A glutamine on one strand of the target lay against the nanobody's first loop, held through both its backbone and its side chain. The target was a cold shock domain-containing protein from Piscirickettsiaceae. Every structure and outcome here came from a prediction model, and no binding was measured.

Target: MKNMKFQGKVLNWNDEKGFGFVEPNGGGKRAFVHIKAFKPRSRRPVNGEIIVYELVQDNNNRYKAENIQFARDARHLKKRSQAKKRQSLG

Starting nanobody: QVQLVESGGALVQPGGSLRLSCAASGFAVSKRIMRWYRQAPGKEREWVAGMTASGGLASYEDSVKGRFTISRDDARNTVYLQMNSLKPEDTAVYYCNVNLNRDYWGQGTQVTVSS

This is the structural model for those sequences.
Amino acid sequence: MKNMKFQGKVLNWNDEKGFGFVEPNGGGKRAFVHIKAFKPRSRRPVNGEIIVYELVQDNNNRYKAENIQFARDARHLKKRSQAKKRQSLG
Amino acid sequence: QVQLVESGGALVQPGGSLRLSCAASGFAVSKRIMRWYRQAPGKEREWVAGMTASGGLASYEDSVKGRFTISRDDARNTVYLQMNSLKPEDTAVYYCNVNLNRDYWGQGTQVTVSS
């Protein structure tokens, strides 16, 4: 199922506790980021890193990021898909 | 009691316009992420448009960008989807969605685009 997605920059990452925030591209309210919301075997984020995520809202109206991946990994997957498309056409 | 009621679906010709409404009760649309989804026969439900809480951002699925506009009237607790330049591919049941403790959906409103 296609879901609403955002892109933004990691801020205030506390590596010991495994959380931080994301500031969405285009402005708006920041969302909470927890290391467990990253895809399995994801590397740990650092401040300034760009992520792609689904936005959810908890019972206290706080924003949380879910199903997170790094933007560089999204670019890598897109390049592989384009290469497969060229091969099948070729 | 949370309730979403969609309305405004109709039969229209290609190139036409419609405005869908989603009247909400049991929560404030101004405080929640509100979404529109659609489901065509034999296809899975897909996200179409969404907006964050009041003063926030709107986001759109690529195939509807520039044609559809999501908006809200906080005083009437209602969310809208303005659909312009309608195509046969837009034919679907359109659903309003909010996630609180779980996903809530309305019954949907049928949009049919046919020459």
């Amino acid at each position: 199922m296609k879901n609403m997605k955002f892109q933004g920059k990691v801020l205030n990452w506390n590596d010991e506790k495994g959380f931080g925030f994301v500031e969405p591209n285009g402005g708006g309210k920041r969302a909470f980021v927890h290391i467990k919301a990253f895809k399995p075997r994801s590397r740990r984020p650092v401040n300034g890193e760009i992520i792609v995520y689904e936005l959810v809202q908890d019972n206290n109206n706080r924003y949380k990021a879910e199903n997170i991946q790094f933007a560089r990994d999204a670019r890598h997957l897109k390049k592989r898909s384009q290469a497969k498309k060229r091969q099948s056409l070729g | 009691q949370v309730q979403l009621v969609e309305s405004g679906g109709a039969l229209v010709q290609p190139g036409g316009s419609l405005r869908l409404s989603c009247a909400a009760s049991g929560f404030a649309v101004s405080k929640r992420i509100m979404r529109w989804y659609r489901q065509a026969p034999g296809k899975e439900r897909e996200w179409v448009a969404g907006m964050t809480a009041s003063g926030g951002l709107a986001s759109y699925e690529d195939s509807v960008k520039g044609r559809f506009t999501i908006s809200r009237d906080d005083a009437r607790n209602t969310v809208y989807l303005q659909m312009n330049s309608l195509k046969p591919e837009d034919t679907a049941v359109y659903y309003c969605n909010v996630n609180l403790n779980r996903d809530y959906w309305g019954q949907g409103t049928q949009v049919t685009v046919s020459s």

Numbering ran sequentially along each chain, not by an antibody scheme. In the starting design, CDR1 met that glutamine, target Q57, while CDR2 covered target F6 and Y63, and framework residues Y37 and W47 held the target's N-terminus. Each trial mutated the nanobody and was compared with the reference, the best design so far.

Trial 1 was R32P+N99F. In CDR1, R32 had hydrogen-bonded to target Q57, D58 and N61; N99 in CDR3 had only grazed target Q57. The predicted loss was large, and the model could not place the variant reliably. Proline cannot replace arginine's hydrogen bonds, a likely cause, though neither mutation was tried alone.

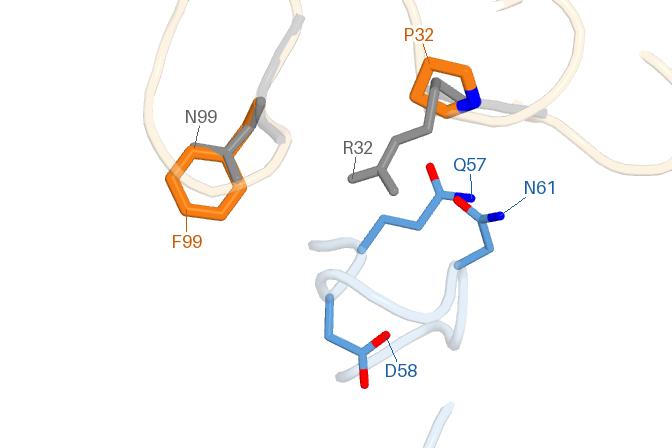
R32P+N99F overlaid on the reference pose near target Q57, D58 and N61, with old side chains gray, new ones orange and target residues blue. Here and below, any dashes link polar atoms that lie close in one sampled model; a bond that most other predictions lack is treated as absent in the text.

Trial 2 combined I33L+R35Y+G50S. In CDR1, I33 had nestled among target M4, L55, V56, Q57 and Y63, and R35 had bonded to the target's L55 backbone. G50 in CDR2 had brushed target M4. The variant ranked far lower. Its pose was uncertain, perhaps because the new shapes crowded that methionine.

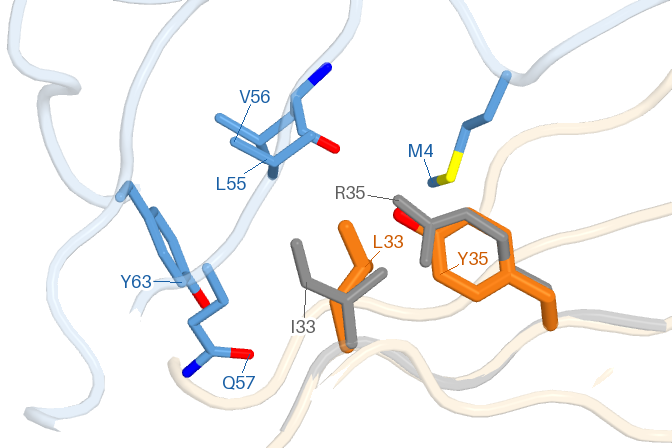
I33L+R35Y overlaid on the reference pose beside target M4, L55 and Y63.

In trial 3, T52Q+L57M+R102D, the CDR2 residues T52 and L57 had both leaned on target F6, while R102 in CDR3 had no lasting contact. By the model, binding became much less likely. No dependable pose emerged; longer, more flexible side chains may have fitted the aromatic surface poorly.

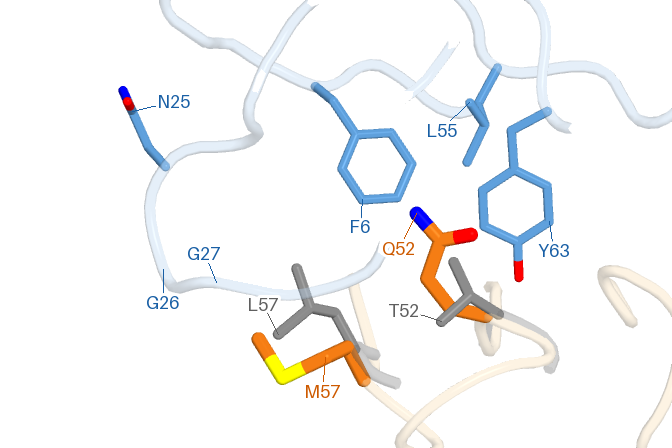
T52Q+L57M overlaid on the reference pose near target F6, G27 and Y63.

Trial 4 tested T52I+S59T+L100F. T52 had touched target F6 and Y63, S59 in CDR2 had touched target M4, and L100 in CDR3 had skimmed target N59. The ranking hardly moved, and the reference stayed. I52 kept target F6 and T59 kept target M4, while F100 remained peripheral. Binder N101 gained a hydrogen bond to target N59, possibly offsetting CDR2's lost contacts with target Y63, F6 and G27.

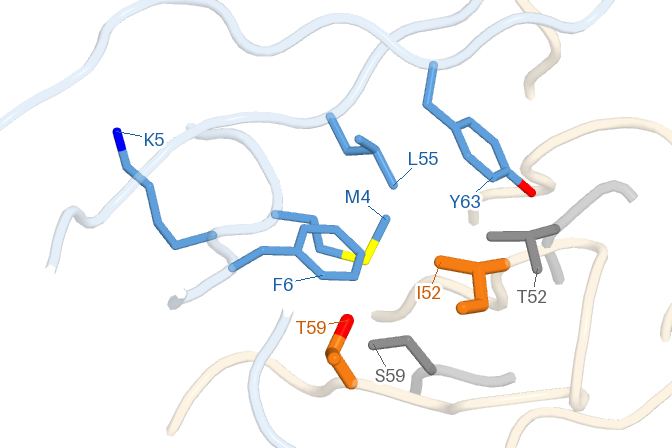
T52I+S59T beside target M4, F6 and Y63.

Trial 5 was L57D+S59W+N101D. L57 had rested on target F6 and G27, S59 on target M4, and N101 in CDR3 had just reached target N59. The combination was predicted to be very harmful, leaving no trustworthy pose. A charge against the phenylalanine or a bulky ring against the methionine could have been responsible.

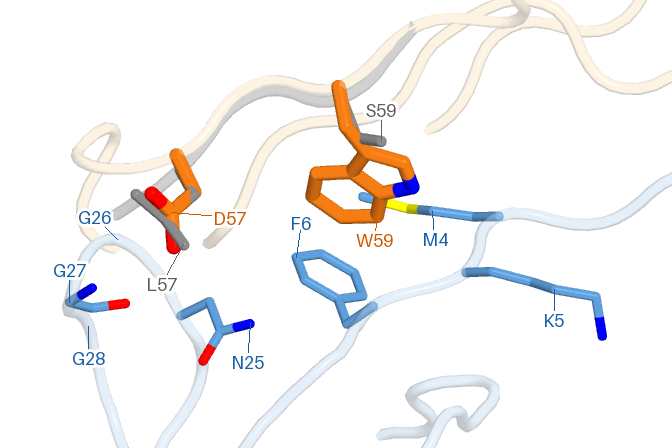
L57D+S59W overlaid on the reference pose near target M4, F6 and G27.

Trial 6 made the single mutation S59G, removing the side chain that lay against target M4. It ranked lower, with an uncertain pose. Since threonine had been tolerated in trial 4, a small side chain here probably supplied useful contact or steadied the strand.

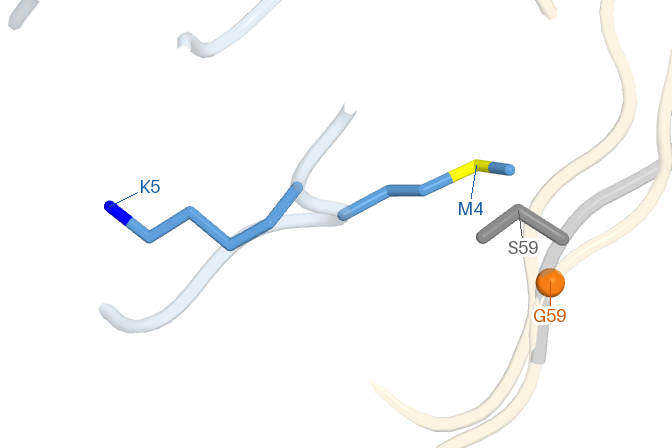
S59G next to target M4 and K5.

Trial 7 paired L57F+L100V, changing the leucine over target F6 and G27 and the one at the edge of target N59. The result was a predicted loss. The model settled on no pose, so contacts could not explain it, although a rigid ring may have fitted worse than leucine.

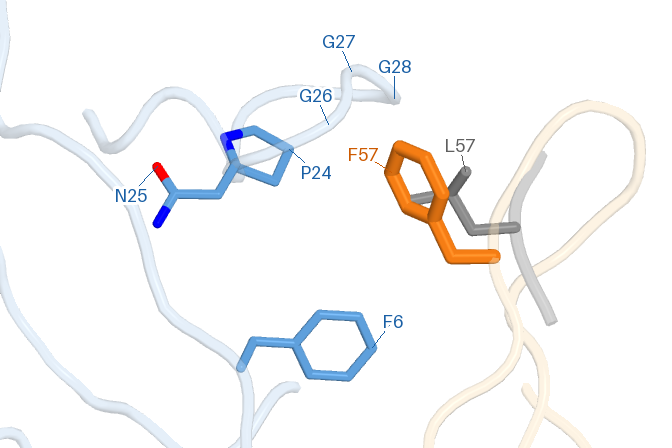
L57F near target F6, P24 and G27.

In trial 8, G50H replaced a glycine that had made only slight contact with target M4. This mutation alone made binding far less likely, by the model. No reliable pose remained, suggesting that the glycine had left room for the methionine and the ring took it away.

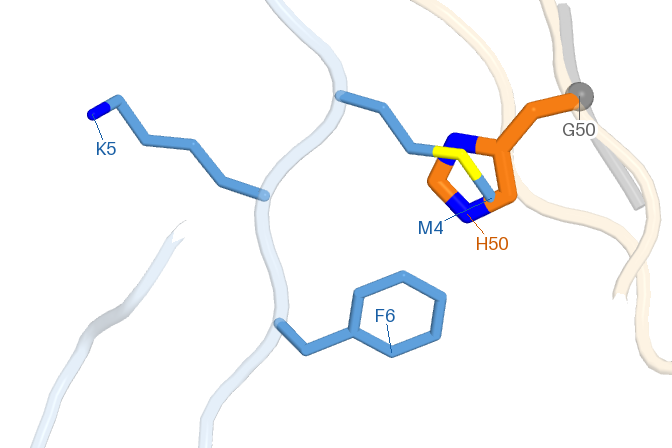
G50H overlaid on the reference pose beside target M4, K5 and F6.

Trial 9 was I33H+R35K+M51I. I33 had sat between target M4, Y63 and the L55–Q57 strand, R35 had met target M4 and L55, and M51 in CDR2 had grazed target M4. The variant ranked higher and became the reference. H33 kept most of the isoleucine's contacts, including the backbone bond to target Q57; K35 bonded to target N3, and I51 stayed marginal. Binder Y37 and S54 gained hydrogen bonds with target K2 and Y63, respectively, while some CDR2 packing disappeared. A better hold on the N-terminus may have helped, but no mutation could be credited alone.

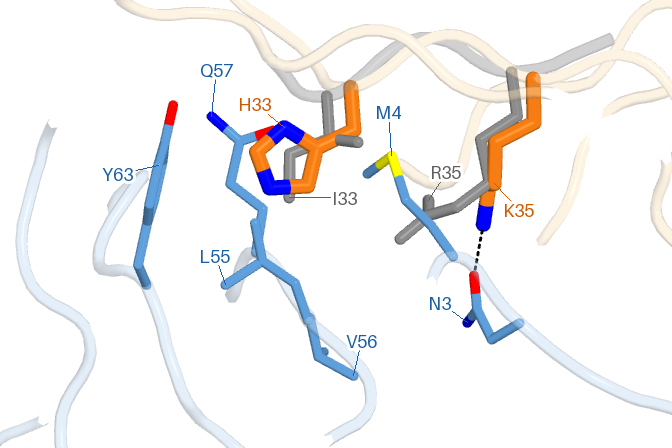
I33H+R35K among target N3, M4, L55, Q57 and Y63.

Trial 10 introduced H33I+T52S, where H33 had contacted target M4, L55, Q57 and Y63, and T52 had contacted target F6. A large predicted loss followed. I33 recovered its original contacts, but S52 no longer reached target F6, and hydrogen bonds from binder R32, Y37 and S54 were lost. Threonine's methyl group may have mattered, as may histidine's fit in the altered site.

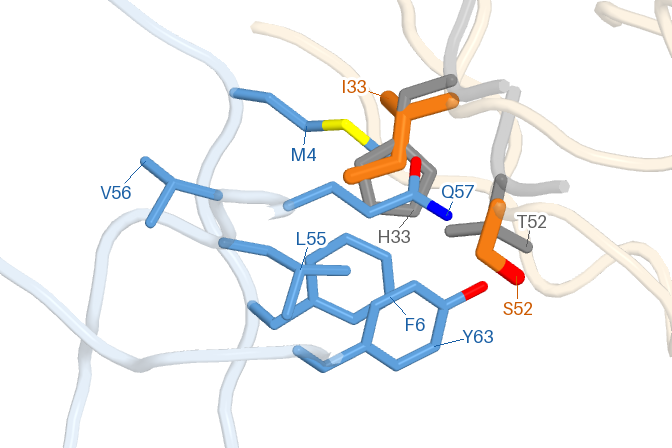
H33I+T52S beside target M4, F6, Q57 and Y63.

Trial 11 was K31E+S54D. Both old residues had formed backbone hydrogen bonds, K31 in CDR1 with target Q57 and S54 in CDR2 with target Y63. The pair was predicted to be helpful and was carried forward. Both bonds survived, and D54 added a salt bridge to target K29, although binder L57 left target F6. Added negative charge plausibly suited this lysine-rich target.

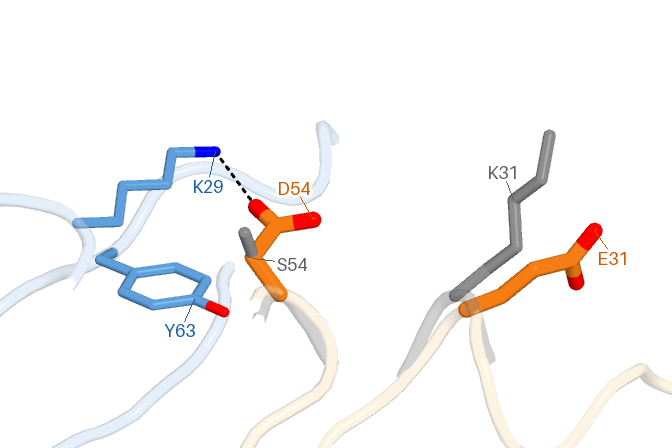
S54D+K31E with target K29 and Y63.

Trial 12 tested G56S alone, at a CDR2 position without a persistent target contact. It gave a predicted gain and became the reference. S56 only brushed target G28, but binder R32 bonded to target Q57, H33 to the target's V56 backbone, and T52 regained target Y63. The effect was probably indirect, with serine restricting the loop and improving how its neighbours sat.

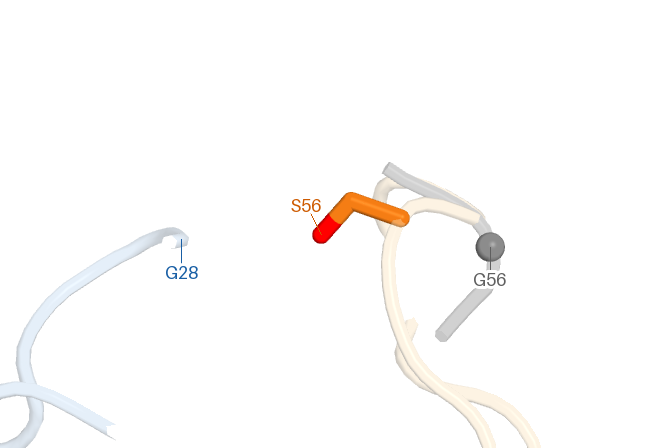
G56S near target G28.

In trial 13, H33W+T52I, H33 had been enclosed by target M4, Y63 and the L55–Q57 strand, and T52 had touched target F6 and Y63. The variant ranked much lower and could not be placed with confidence. Because I52 had been tolerated earlier, albeit in another background, an oversized tryptophan was the likelier cause.

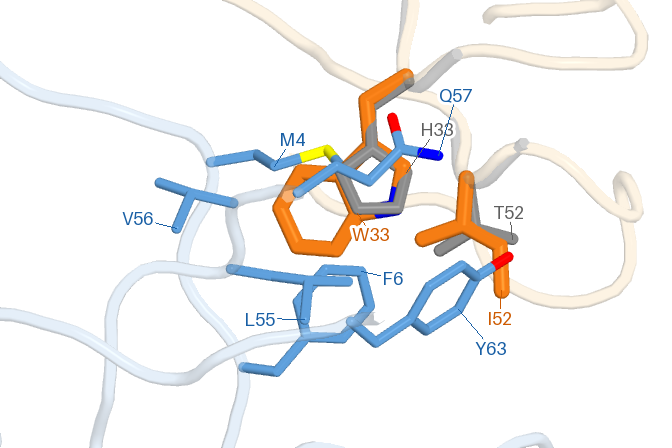
H33W+T52I overlaid on the reference pose near target M4, F6, V56 and Y63.

Trial 14 combined K35I+G50N+S56G. K35 had bonded to target N3 and lain against target M4; G50 and S56 had lightly touched target M4 and G28, respectively. The model judged this very harmful and found no convincing pose. Isoleucine could not make the lysine's bond, asparagine probably crowded the methionine, and the previously helpful serine was gone.

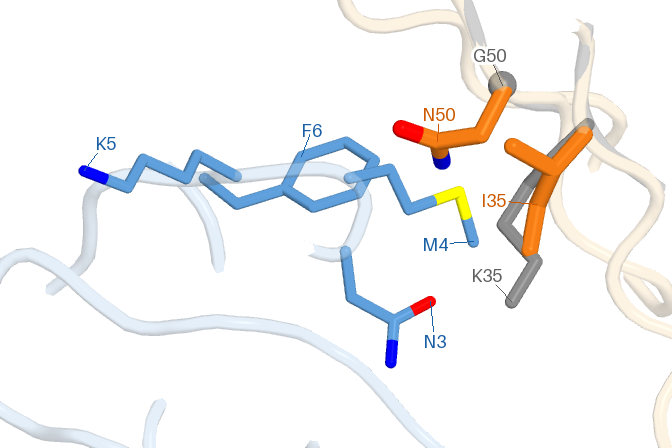
K35I+G50N overlaid on the reference pose beside target N3, M4 and F6.

Trial 15 was S56G+R102T, with S56 at the edge of target G28 and R102 lacking a stable contact. It ranked lower. Neither new residue engaged the target, and the hydrogen bonds that R32 and H33 had gained in trial 12 vanished, consistent with an indirect role for the serine. Binder D54's salt bridge to target K29, which had lapsed in the reference, returned without rescuing the design.

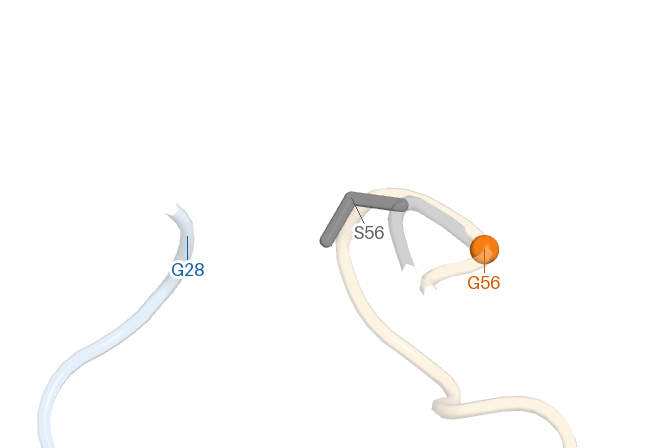
S56G near target G28.

Trial 16 tested E31H+R32Y+L57R. E31 had bonded through its backbone to target Q57, R32 had engaged target Q57, D58 and N61, and L57 had covered target F6 and P24. The predicted loss was large, with no credible pose. Losing arginine's hydrogen bonds or putting a charge on the nonpolar patch could each have contributed.

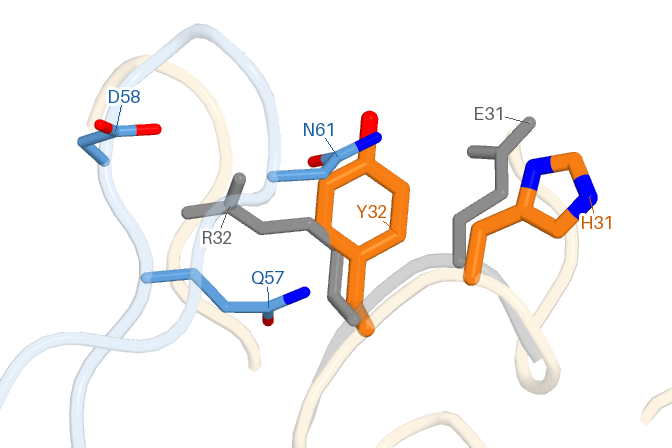
R32Y+E31H overlaid on the reference pose near target Q57, D58 and N61.

The best design was that of trial 12, carrying K31E+I33H+R35K+M51I+S54D+G56S. It ranked far higher than the start, and its interface was predicted with confidence.

Final nanobody: QVQLVESGGALVQPGGSLRLSCAASGFAVSERHMKWYRQAPGKEREWVAGITADGSLASYEDSVKGRFTISRDDARNTVYLQMNSLKPEDTAVYYCNVNLNRDYWGQGTQVTVSS

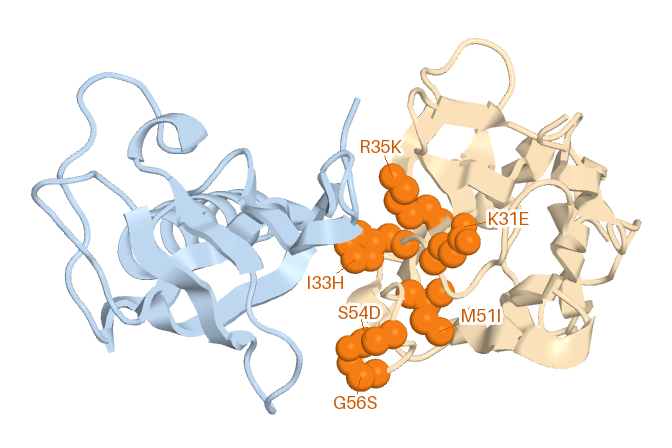
The whole final complex, with the target pale blue, the nanobody pale orange and side chains that differ from the start as orange spheres.

Overall, the predictions favored a CDR1 that gripped the target's strand around Q57, using arginine at binder position 32 for hydrogen bonds and histidine at 33 for both packing and bonding. Binder K35, Y37 and W47 held the target's N-terminus, with glycine at 50 apparently leaving space for target M4. Target F6 and Y63 suited a compact, branched residue at binder 52, leucine at 57 and a small hydroxyl side chain at 59. Serine at 56 helped on its own, and acidic residues at 31 and 54 helped as a pair, while CDR3 contributed little direct contact. The predictions argued against a bulky side chain at 50 and glycine at 59 and, less directly, against replacing R32, placing tryptophan at 33 or putting a charge at 57.